The starting design is a 122-residue nanobody set against a CRM domain-containing protein from Betaproteobacteria. It lies along one helix of the target, while its CDR3 loop also runs beside a neighbouring target loop.

Target sequence: MKSLSSAERRLLKARAHALRPVVTVGNQRLSASLLKEIETSLRAHDLIKIRVTGDDRDLRQAVLGEICNRTGASPVQHIGKILVVYRENTEPPAPAPKKRAVRKQPRRAKRSFQNT

Starting design: QVQLQESGGGLVQPGGSLRLSCAASGFTSRPSESSWVRQAPGEGREWVSSIYWYDDSKYYADSVKGRFTIARDNVKNTLYLLMDSLKSDDTAVYYCAKVYFDDETGLIRLYWGQGTQVTVSS

Predicted complex (target, then binder):
Amino acid sequence: MKSLSSAERRLLKARAHALRPVVTVGNQRLSASLLKEIETSLRAHDLIKIRVTGDDRDLRQAVLGEICNRTGASPVQHIGKILVVYRENTEPPAPAPKKRAVRKQPRRAKRSFQNT
Amino acid sequence: QVQLQESGGGLVQPGGSLRLSCAASGFTSRPSESSWVRQAPGEGREWVSSIYWYDDSKYYADSVKGRFTIARDNVKNTLYLLMDSLKSDDTAVYYCAKVYFDDETGLIRLYWGQGTQVTVSS
Repeated sequence: MKSLSSAERRLLKARAHALRPVVTVGNQRLSASLLKEIETSLRAHDLIKIRVTGDDRDLRQAVLGEICNRTGASPVQHIGKILVVYRENTEPPAPAPKKRAVRKQPRRAKRSFQNT
Repeated sequence: QVQLQESGGGLVQPGGSLRLSCAASGFTSRPSESSWVRQAPGEGREWVSSIYWYDDSKYYADSVKGRFTIARDNVKNTLYLLMDSLKSDDTAVYYCAKVYFDDETGLIRLYWGQGTQVTVSS
């Protein structure tokens, strides 16, 4: 959600190089289930990579913007069909089973959308 | 029905200033993102600046940082680009672009204006 400095963006781009995409977004459509998966991934990791399909770069850029708008993440990078977003973890790690939560995410009723 | 219309372009000397406006009409919701994009003759489109609705965060291309300012007036439903210290390589057609998100379908829609010409020449 925050504006990133040039130095911050450079460091985040470097960290992102080795990441694998956590989801794929197709047909300029951000379904509720897809947004939930992105949210879950941002809770588990402050920096994630997202694959986006489509040949229209302006539409791919719009997908990046909407993900950031819906999740509060900051845009880091858009190269080809890869989007990178960053969201600092604003909730301290709870004693919940975070190690298994990425796919079986425990139910947390709290501040963010979908009980993060 | 829905329409984006830019205005405020023109001929200006190097070092001069202009304010571009983009009026939105016919939309029933607020955009999630509003942007300025420019295209110089014979070149591809270059992103200039964006403003995000929900937190008012603003982003600029390196080529315009410190010289251009994006702003919005939600009462008038108008997006602005304040351009200072204009250079000849700022010469381009400037387009307004807005992104709308349909919560029901998840569909993202991108709308463009017709463009306004900015010419910086001595």

Residues are numbered sequentially along each chain, not by an antibody scheme. Every structure and every effect on binding here is a computed estimate, plausible but unmeasured.

The target helix runs from about Asp58 to Thr71. At its start, Asp58 forms a salt bridge with the binder's framework Arg45 and touches binder Leu110 and Trp112. Along the middle sit binder Val99, Ile108 and Tyr52, and binder Ser32 hydrogen-bonds to target Glu66. Toward the far end, binder Tyr54 rests on target Asn69, and binder Phe101 and Asp103 meet target Arg70. Alongside, CDR3 makes backbone hydrogen bonds to the target loop from Gln28 to Leu30.

## Design 1: Y52H

The Y52H variant's predicted engagement with the target remains about steady. In CDR2, Tyr52 lies against target Gly65, whereas histidine touches target Met1 and Asn69 and hydrogen-bonds to the latter. The smaller, more polar ring seems to trade one useful contact for others of similar worth, and the edit is not carried forward.

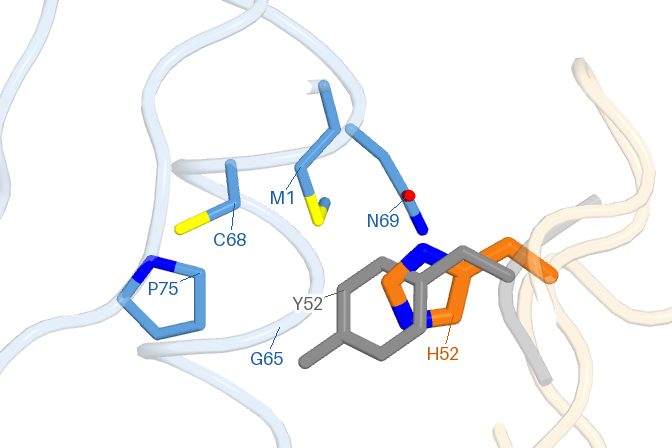
Y52H near target Met1, Gly65 and Asn69, with the old side chain in gray, the new one in orange and target residues in blue. In every panel, a dashed line is a polar contact in that particular model; the text follows the consensus of the predictions, so the two can differ.

## Design 2: Y59M+V99F

Adding Y59M+V99F to the starting design should make binding far weaker in the prediction. Beforehand, Tyr59 in CDR2 rests on target Pro75, and Val99 in CDR3 on target Ala62. The variant cannot be placed reliably, so its contacts are unknown. Phenylalanine may be too bulky for the space against the helix, but the loss of the tyrosine ring could also matter. Both edits are dropped.

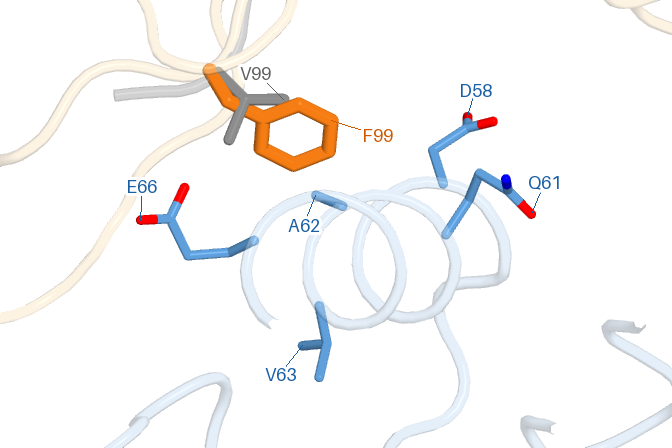
V99F overlaid on the starting pose, near target Gln61, Ala62 and Glu66.

## Design 3: L110M

For this binder, L110M is predicted to hinder binding. Leu110 in CDR3 covers target Asp58 and Leu59, while methionine reaches only Asp58. Binder Leu107 also loses its contact with target Gln28. Both side chains are hydrophobic, so the difference is probably shape, with branched leucine fitting the start of the helix better than a flexible, unbranched chain. Leucine stays.

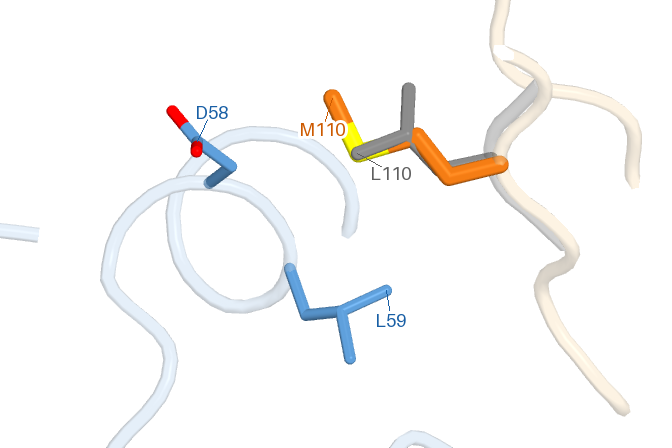
L110M beside target Asp58 and Leu59.

## Design 4: F101K

F101K is expected to leave the nanobody a much weaker binder. Phe101 in CDR3 spans the target's loop and helix, touching Leu30, Glu66 and Arg70. With lysine, no trustworthy arrangement emerges. Although lysine could in principle pair with the glutamate, it gives up a broad nonpolar face and brings positive charge near the arginine, either of which may explain the loss. The edit is discarded.

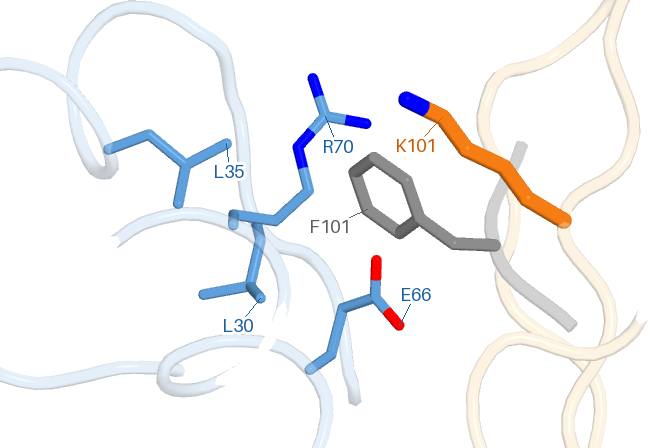
F101K overlaid on the starting pose, among target Leu30, Leu35, Glu66 and Arg70.

## Design 5: Y59S+F101N

The Y59S+F101N edits compromise predicted affinity for the target. Binder Ser59 makes no lasting contact where tyrosine reached target Pro75. Binder Asn101 touches and hydrogen-bonds to target Glu66 but gives up Leu30 and Arg70, and binder Tyr52 comes away from target Gly65. The new hydrogen bond apparently cannot repay the lost packing, though the cost cannot be divided between the edits. Neither is kept.

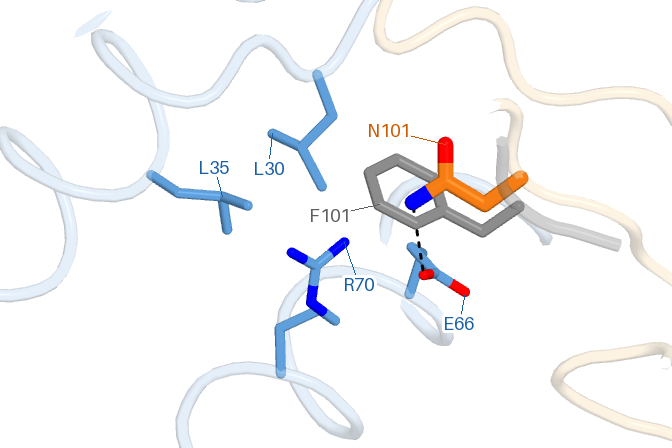
F101N with target Leu30, Leu35, Glu66 and Arg70.

## Design 6: S32N

The S32N variant's modelled engagement with the target fades sharply. Ser32 in CDR1 hydrogen-bonds to target Glu66, and with asparagine the binder finds no convincing position. Asparagine can form hydrogen bonds too, so polarity alone seems insufficient: the site probably depends on serine's small size and short reach. Serine stays.

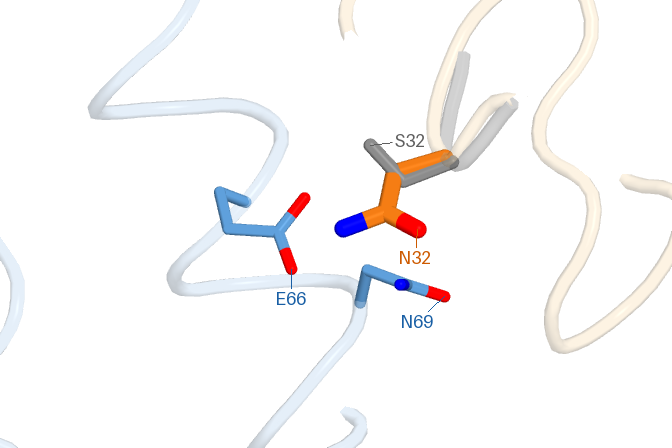
S32N overlaid on the starting pose, beside target Glu66 and Asn69.

## Design 7: I108T

Adding I108T to the binder is expected to make binding far weaker. Ile108 in CDR3 pairs its backbone with that of target Gln28 and lays its side chain on target Val63 and Glu66. The threonine variant has no dependable placement. Threonine keeps the branching near the backbone but is shorter and carries a hydroxyl, which is probably unwelcome in this packed spot. The edit is dropped.

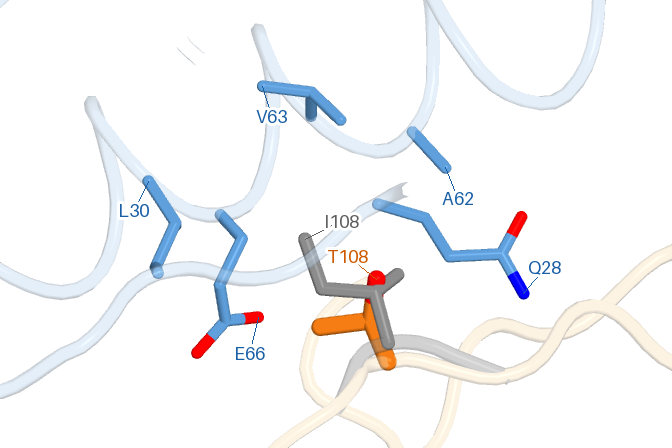
I108T overlaid on the starting pose, near target Gln28, Val63 and Glu66.

## Design 8: Y59V+I108T

For this binder, Y59V+I108T greatly hinders predicted binding. The edits replace the ring resting on target Pro75 and the isoleucine against target Val63 and Glu66, and the resulting complex is too uncertain to read. Since I108T alone produces a large loss, this design says little about valine at binder position 59. The starting design remains the best design so far.

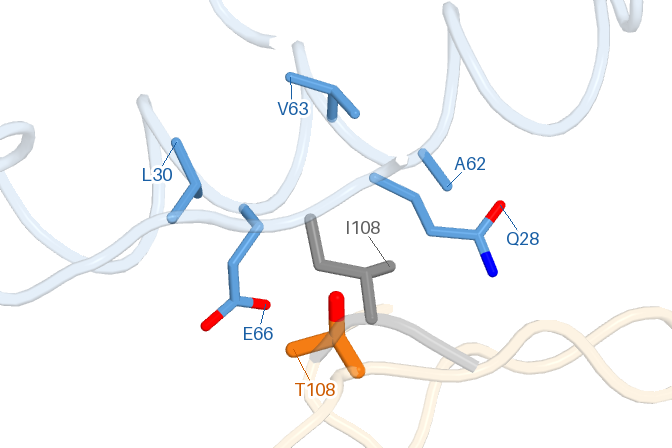
I108T from this variant overlaid on the starting pose, with target Gln28, Leu30 and Val63.

## Design 9: Y59N+V99W+L110M

Y59N+V99W+L110M leaves the nanobody a far weaker binder, as modelled. The original residues touch target Pro75, Ala62, and the Asp58 and Leu59 pair, respectively, and no reliable contacts can be assigned to their replacements. L110M is already unfavourable alone, and tryptophan may crowd the helix as phenylalanine might have, but the causes cannot be separated. All three are set aside.

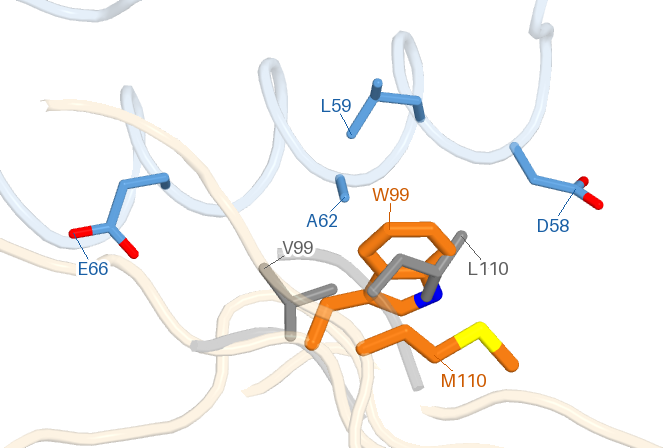
V99W and L110M near target Asp58, Leu59, Ala62 and Glu66.

## Design 10: S32Q+E33Y

The S32Q+E33Y edits severely compromise computed affinity. In the starting CDR1, Ser32 bonds to target Glu66, while Glu33 only grazes target Gly65. The variant settles into no credible pose. Glutamine is longer than the asparagine that fared badly at binder position 32, so it could account for the loss and mask whatever tyrosine does. The pair is not adopted.

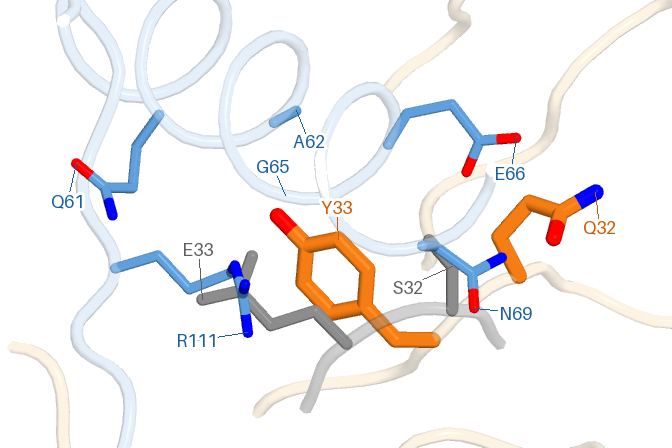
S32Q and E33Y near target Gln61, Ala62, Gly65, Glu66 and Asn69.

## Design 11: E33Y+Y52F+I108V

The E33Y+Y52F+I108V variant's engagement with the target is predicted to intensify. Where Glu33 hardly reached the helix, binder Tyr33 lies over target Ala62 and Gly65 and hydrogen-bonds to the backbone of Gln61. Alanine and glycine leave a shallow patch on a helix, which plausibly suits a flat ring. Binder Phe52 keeps target Gly65 and adds Met1, Cys68 and Asn69.

Binder Val108 retains isoleucine's contacts, gains further backbone hydrogen bonding to target Gln28, and now also nestles against target Gln28, Leu30 and Ala62. Valine is nearly threonine's shape, which suggests that polarity was the trouble with I108T. No single edit can take the credit, and all three go forward as the best design so far.

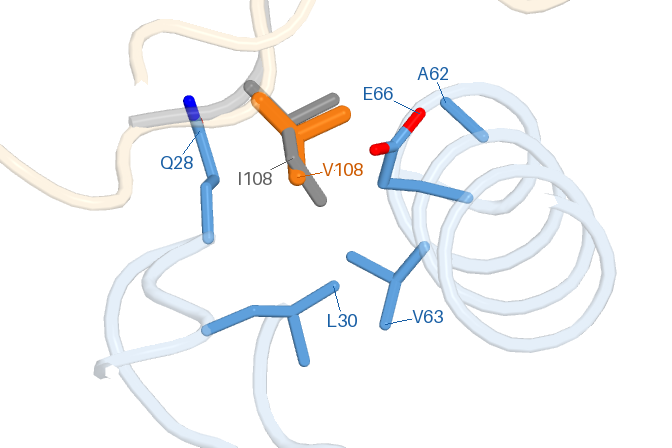
I108V among target Gln28, Leu30, Ala62, Val63 and Glu66.

## Design 12: Y33D+D103L

Adding Y33D+D103L to the best design so far should make modelled binding far weaker. One edit removes the ring covering target Ala62 and Gly65, and the other removes the CDR3 charge that pairs with target Arg70. The variant cannot be positioned with confidence. Either loss could be responsible, and neither edit is kept.

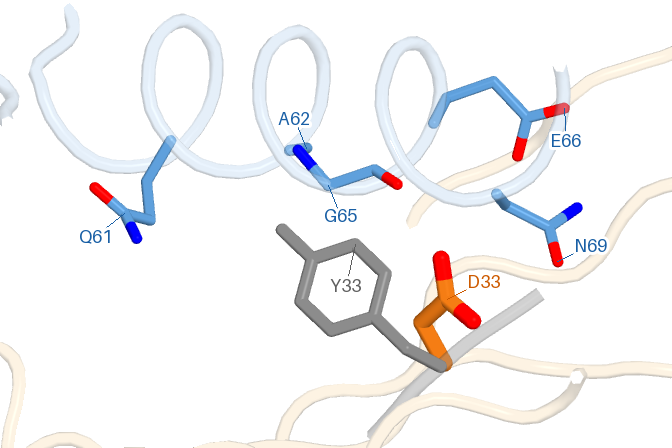
Y33D overlaid on the earlier pose, near target Gln61, Ala62 and Gly65.

## Design 13: Y54R

For this binder, Y54R is predicted to help binding greatly. Tyr54 in CDR2 simply leans on target Asn69. Arginine keeps that contact, reaches target Gly72 and hydrogen-bonds to the backbone of target Asn69 and Arg70, while its own backbone bonds to Asn69. Elsewhere, binder Asp55 gains a hydrogen bond to the backbone of target Met1, and binder Leu107 meets target Arg29.

The C-terminal end of a helix exposes carbonyl oxygens with partial negative charge, so a long, positive hydrogen-bond donor probably acts as a cap here. Y54R joins the best design so far.

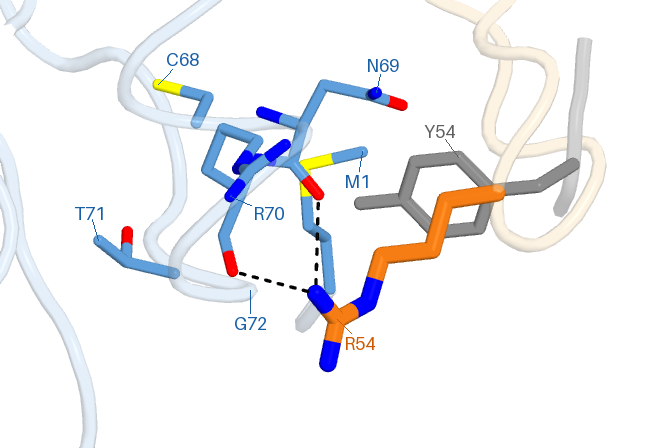
Y54R with target Asn69, Arg70, Thr71 and Gly72.

## Design 14: F101H+V108W

F101H+V108W is computed to leave the nanobody a much weaker binder. Binder Phe101 and Val108 both touch target Leu30 and Glu66, filling the space between loop and helix. Once they are replaced, the binder has no reliable placement. Histidine is more polar than phenylalanine and tryptophan much larger than valine, so either might spoil that fit. Both edits are discarded.

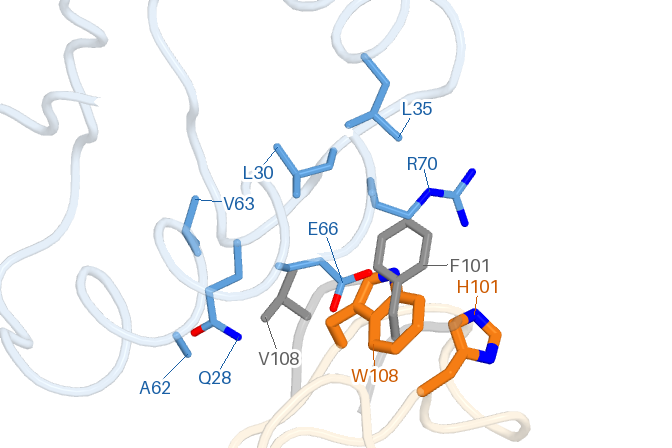
F101H and V108W overlaid on the earlier pose, among target Gln28, Leu30, Val63, Glu66 and Arg70.

## Design 15: W53T+G106Y

The W53T+G106Y edits boost predicted affinity for the target. In CDR2, Trp53 only brushes target Asn69, whereas Thr53 hydrogen-bonds to it through the binder's backbone. In CDR3, Tyr106 preserves glycine's backbone pairing with target Leu30 and adds packing across target Leu30, Ser31 and Ala32. These gains appear to outweigh a lost contact between binder Phe52 and target Cys68, although each edit's share is unknown. Both enter the best design so far.

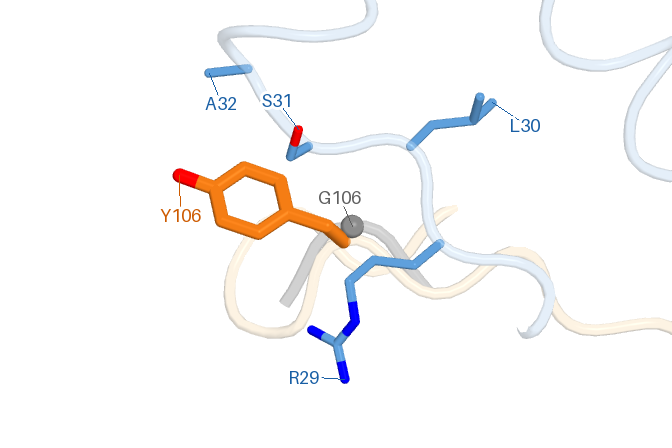
G106Y beside target Arg29, Leu30, Ser31 and Ala32.

## Design 16: R54T+V99R

The R54T+V99R variant's predicted engagement with the target falls away steeply. Binder Arg54 bonds to the end of the target helix and binder Val99 sits on target Ala62, but the variant yields no pose firm enough to interpret. Threonine is probably too short to cap the helix, and arginine may force bulk and charge into a small nonpolar site. The effects cannot be told apart, and neither edit is retained.

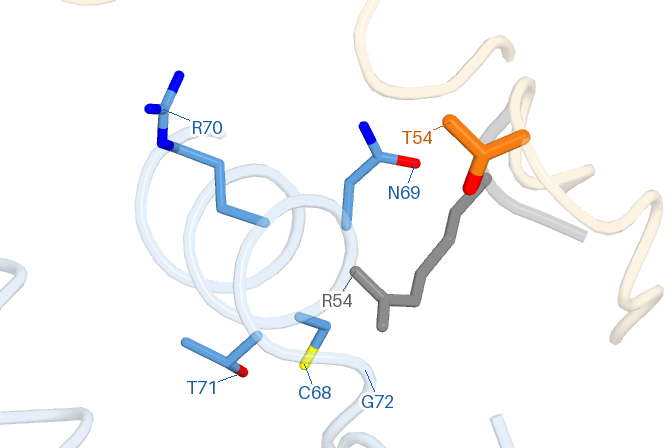
R54T overlaid on the earlier pose, near target Asn69, Arg70 and Gly72.

## Design 17: F52M

Adding F52M to the binder is expected to make binding weaker. Methionine keeps phenylalanine's contacts with target Met1 and Asn69 but no longer covers Gly65. Its neighbours loosen too: binder Ser32 stops packing against target Asn69, binder Tyr33 leaves target Ala62, and the backbone of binder Arg54 loses its bond to Asn69. A rigid ring here may help seat both CDR1 and CDR2, which would fit the earlier tolerance of histidine. Phenylalanine stays.

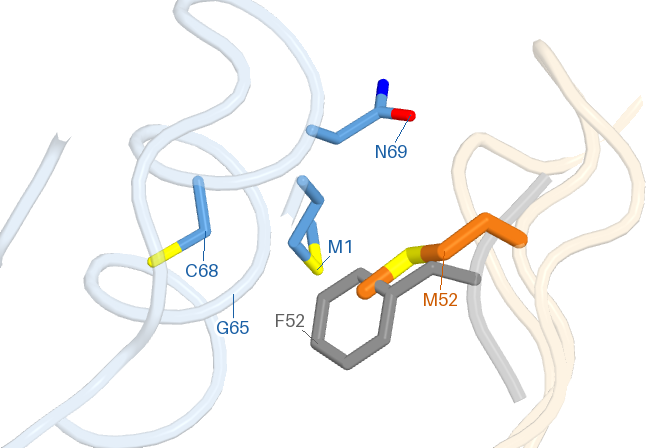
F52M with target Met1, Gly65, Cys68 and Asn69.

## Design 18: L107H

For this binder, L107H is predicted to be roughly binding-neutral. Leucine and histidine at this CDR3 position both rest on target Arg29. Elsewhere, binder Tyr59 gains a hydrogen bond to the backbone of target Met1, and binder Asp62 gains one to target Ser6. In exchange, binder Tyr33 loses its contacts with target Gln61 and Ala62, and binder Ser32 its packing against target Asn69. The changes seem to cancel, and leucine is kept.

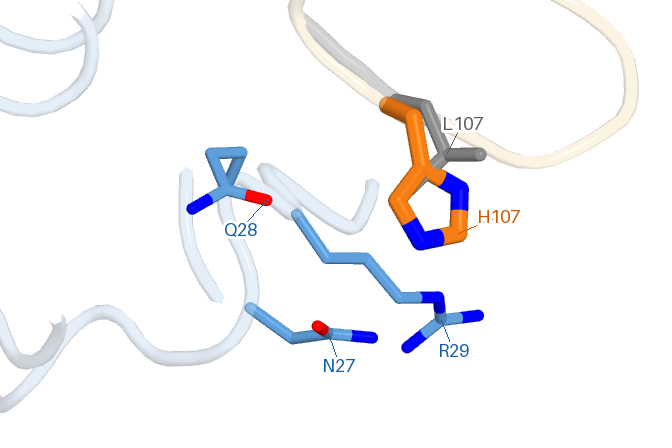
L107H beside target Asn27, Gln28 and Arg29.

## What the predictions favour

The best design overall is Design 15, which carries E33Y+Y52F+W53T+Y54R+G106Y+I108V and is predicted to bind far better than the start, with a confidently modelled interface.

Final sequence: QVQLQESGGGLVQPGGSLRLSCAASGFTSRPSYSSWVRQAPGEGREWVSSIFTRDDSKYYADSVKGRFTIARDNVKNTLYLLMDSLKSDDTAVYYCAKVYFDDETYLVRLYWGQGTQVTVSS

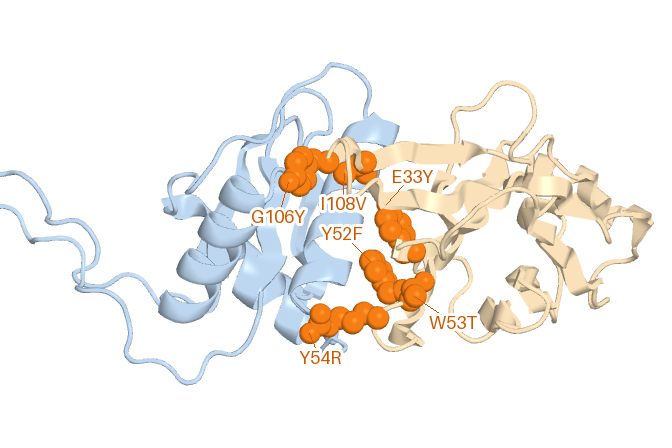
The whole final complex, with the target in pale blue, the binder in pale orange and side chains that differ from the start as orange spheres.

The predictions favour a binder that covers the target helix while pairing its CDR3 backbone with the loop from target Gln28 to Leu30. The clearest single gain is arginine at binder position 54, donating hydrogen bonds to the helix's end. Rings at binder positions 33 and 52 suit the shallow patch around target Gly65, and Phe101 and a compact nonpolar residue at 108 fill the space between helix and loop. Binder Tyr106 extends the packing and Thr53 adds a backbone bond, though these, like Tyr33 and Val108, are supported only in combination.

The predictions also favour keeping the binder's small Ser32 opposite target Glu66 and its branched Leu110 at the start of the helix. With less direct evidence, they support a small Val99 and the salt bridges from binder Arg45 and Asp103 to target Asp58 and Arg70. On the binder, they argue against a longer side chain at 32, a flexible chain at 52 or 110, polar replacements at 101 or 108, and probably bulk at 99 or 108.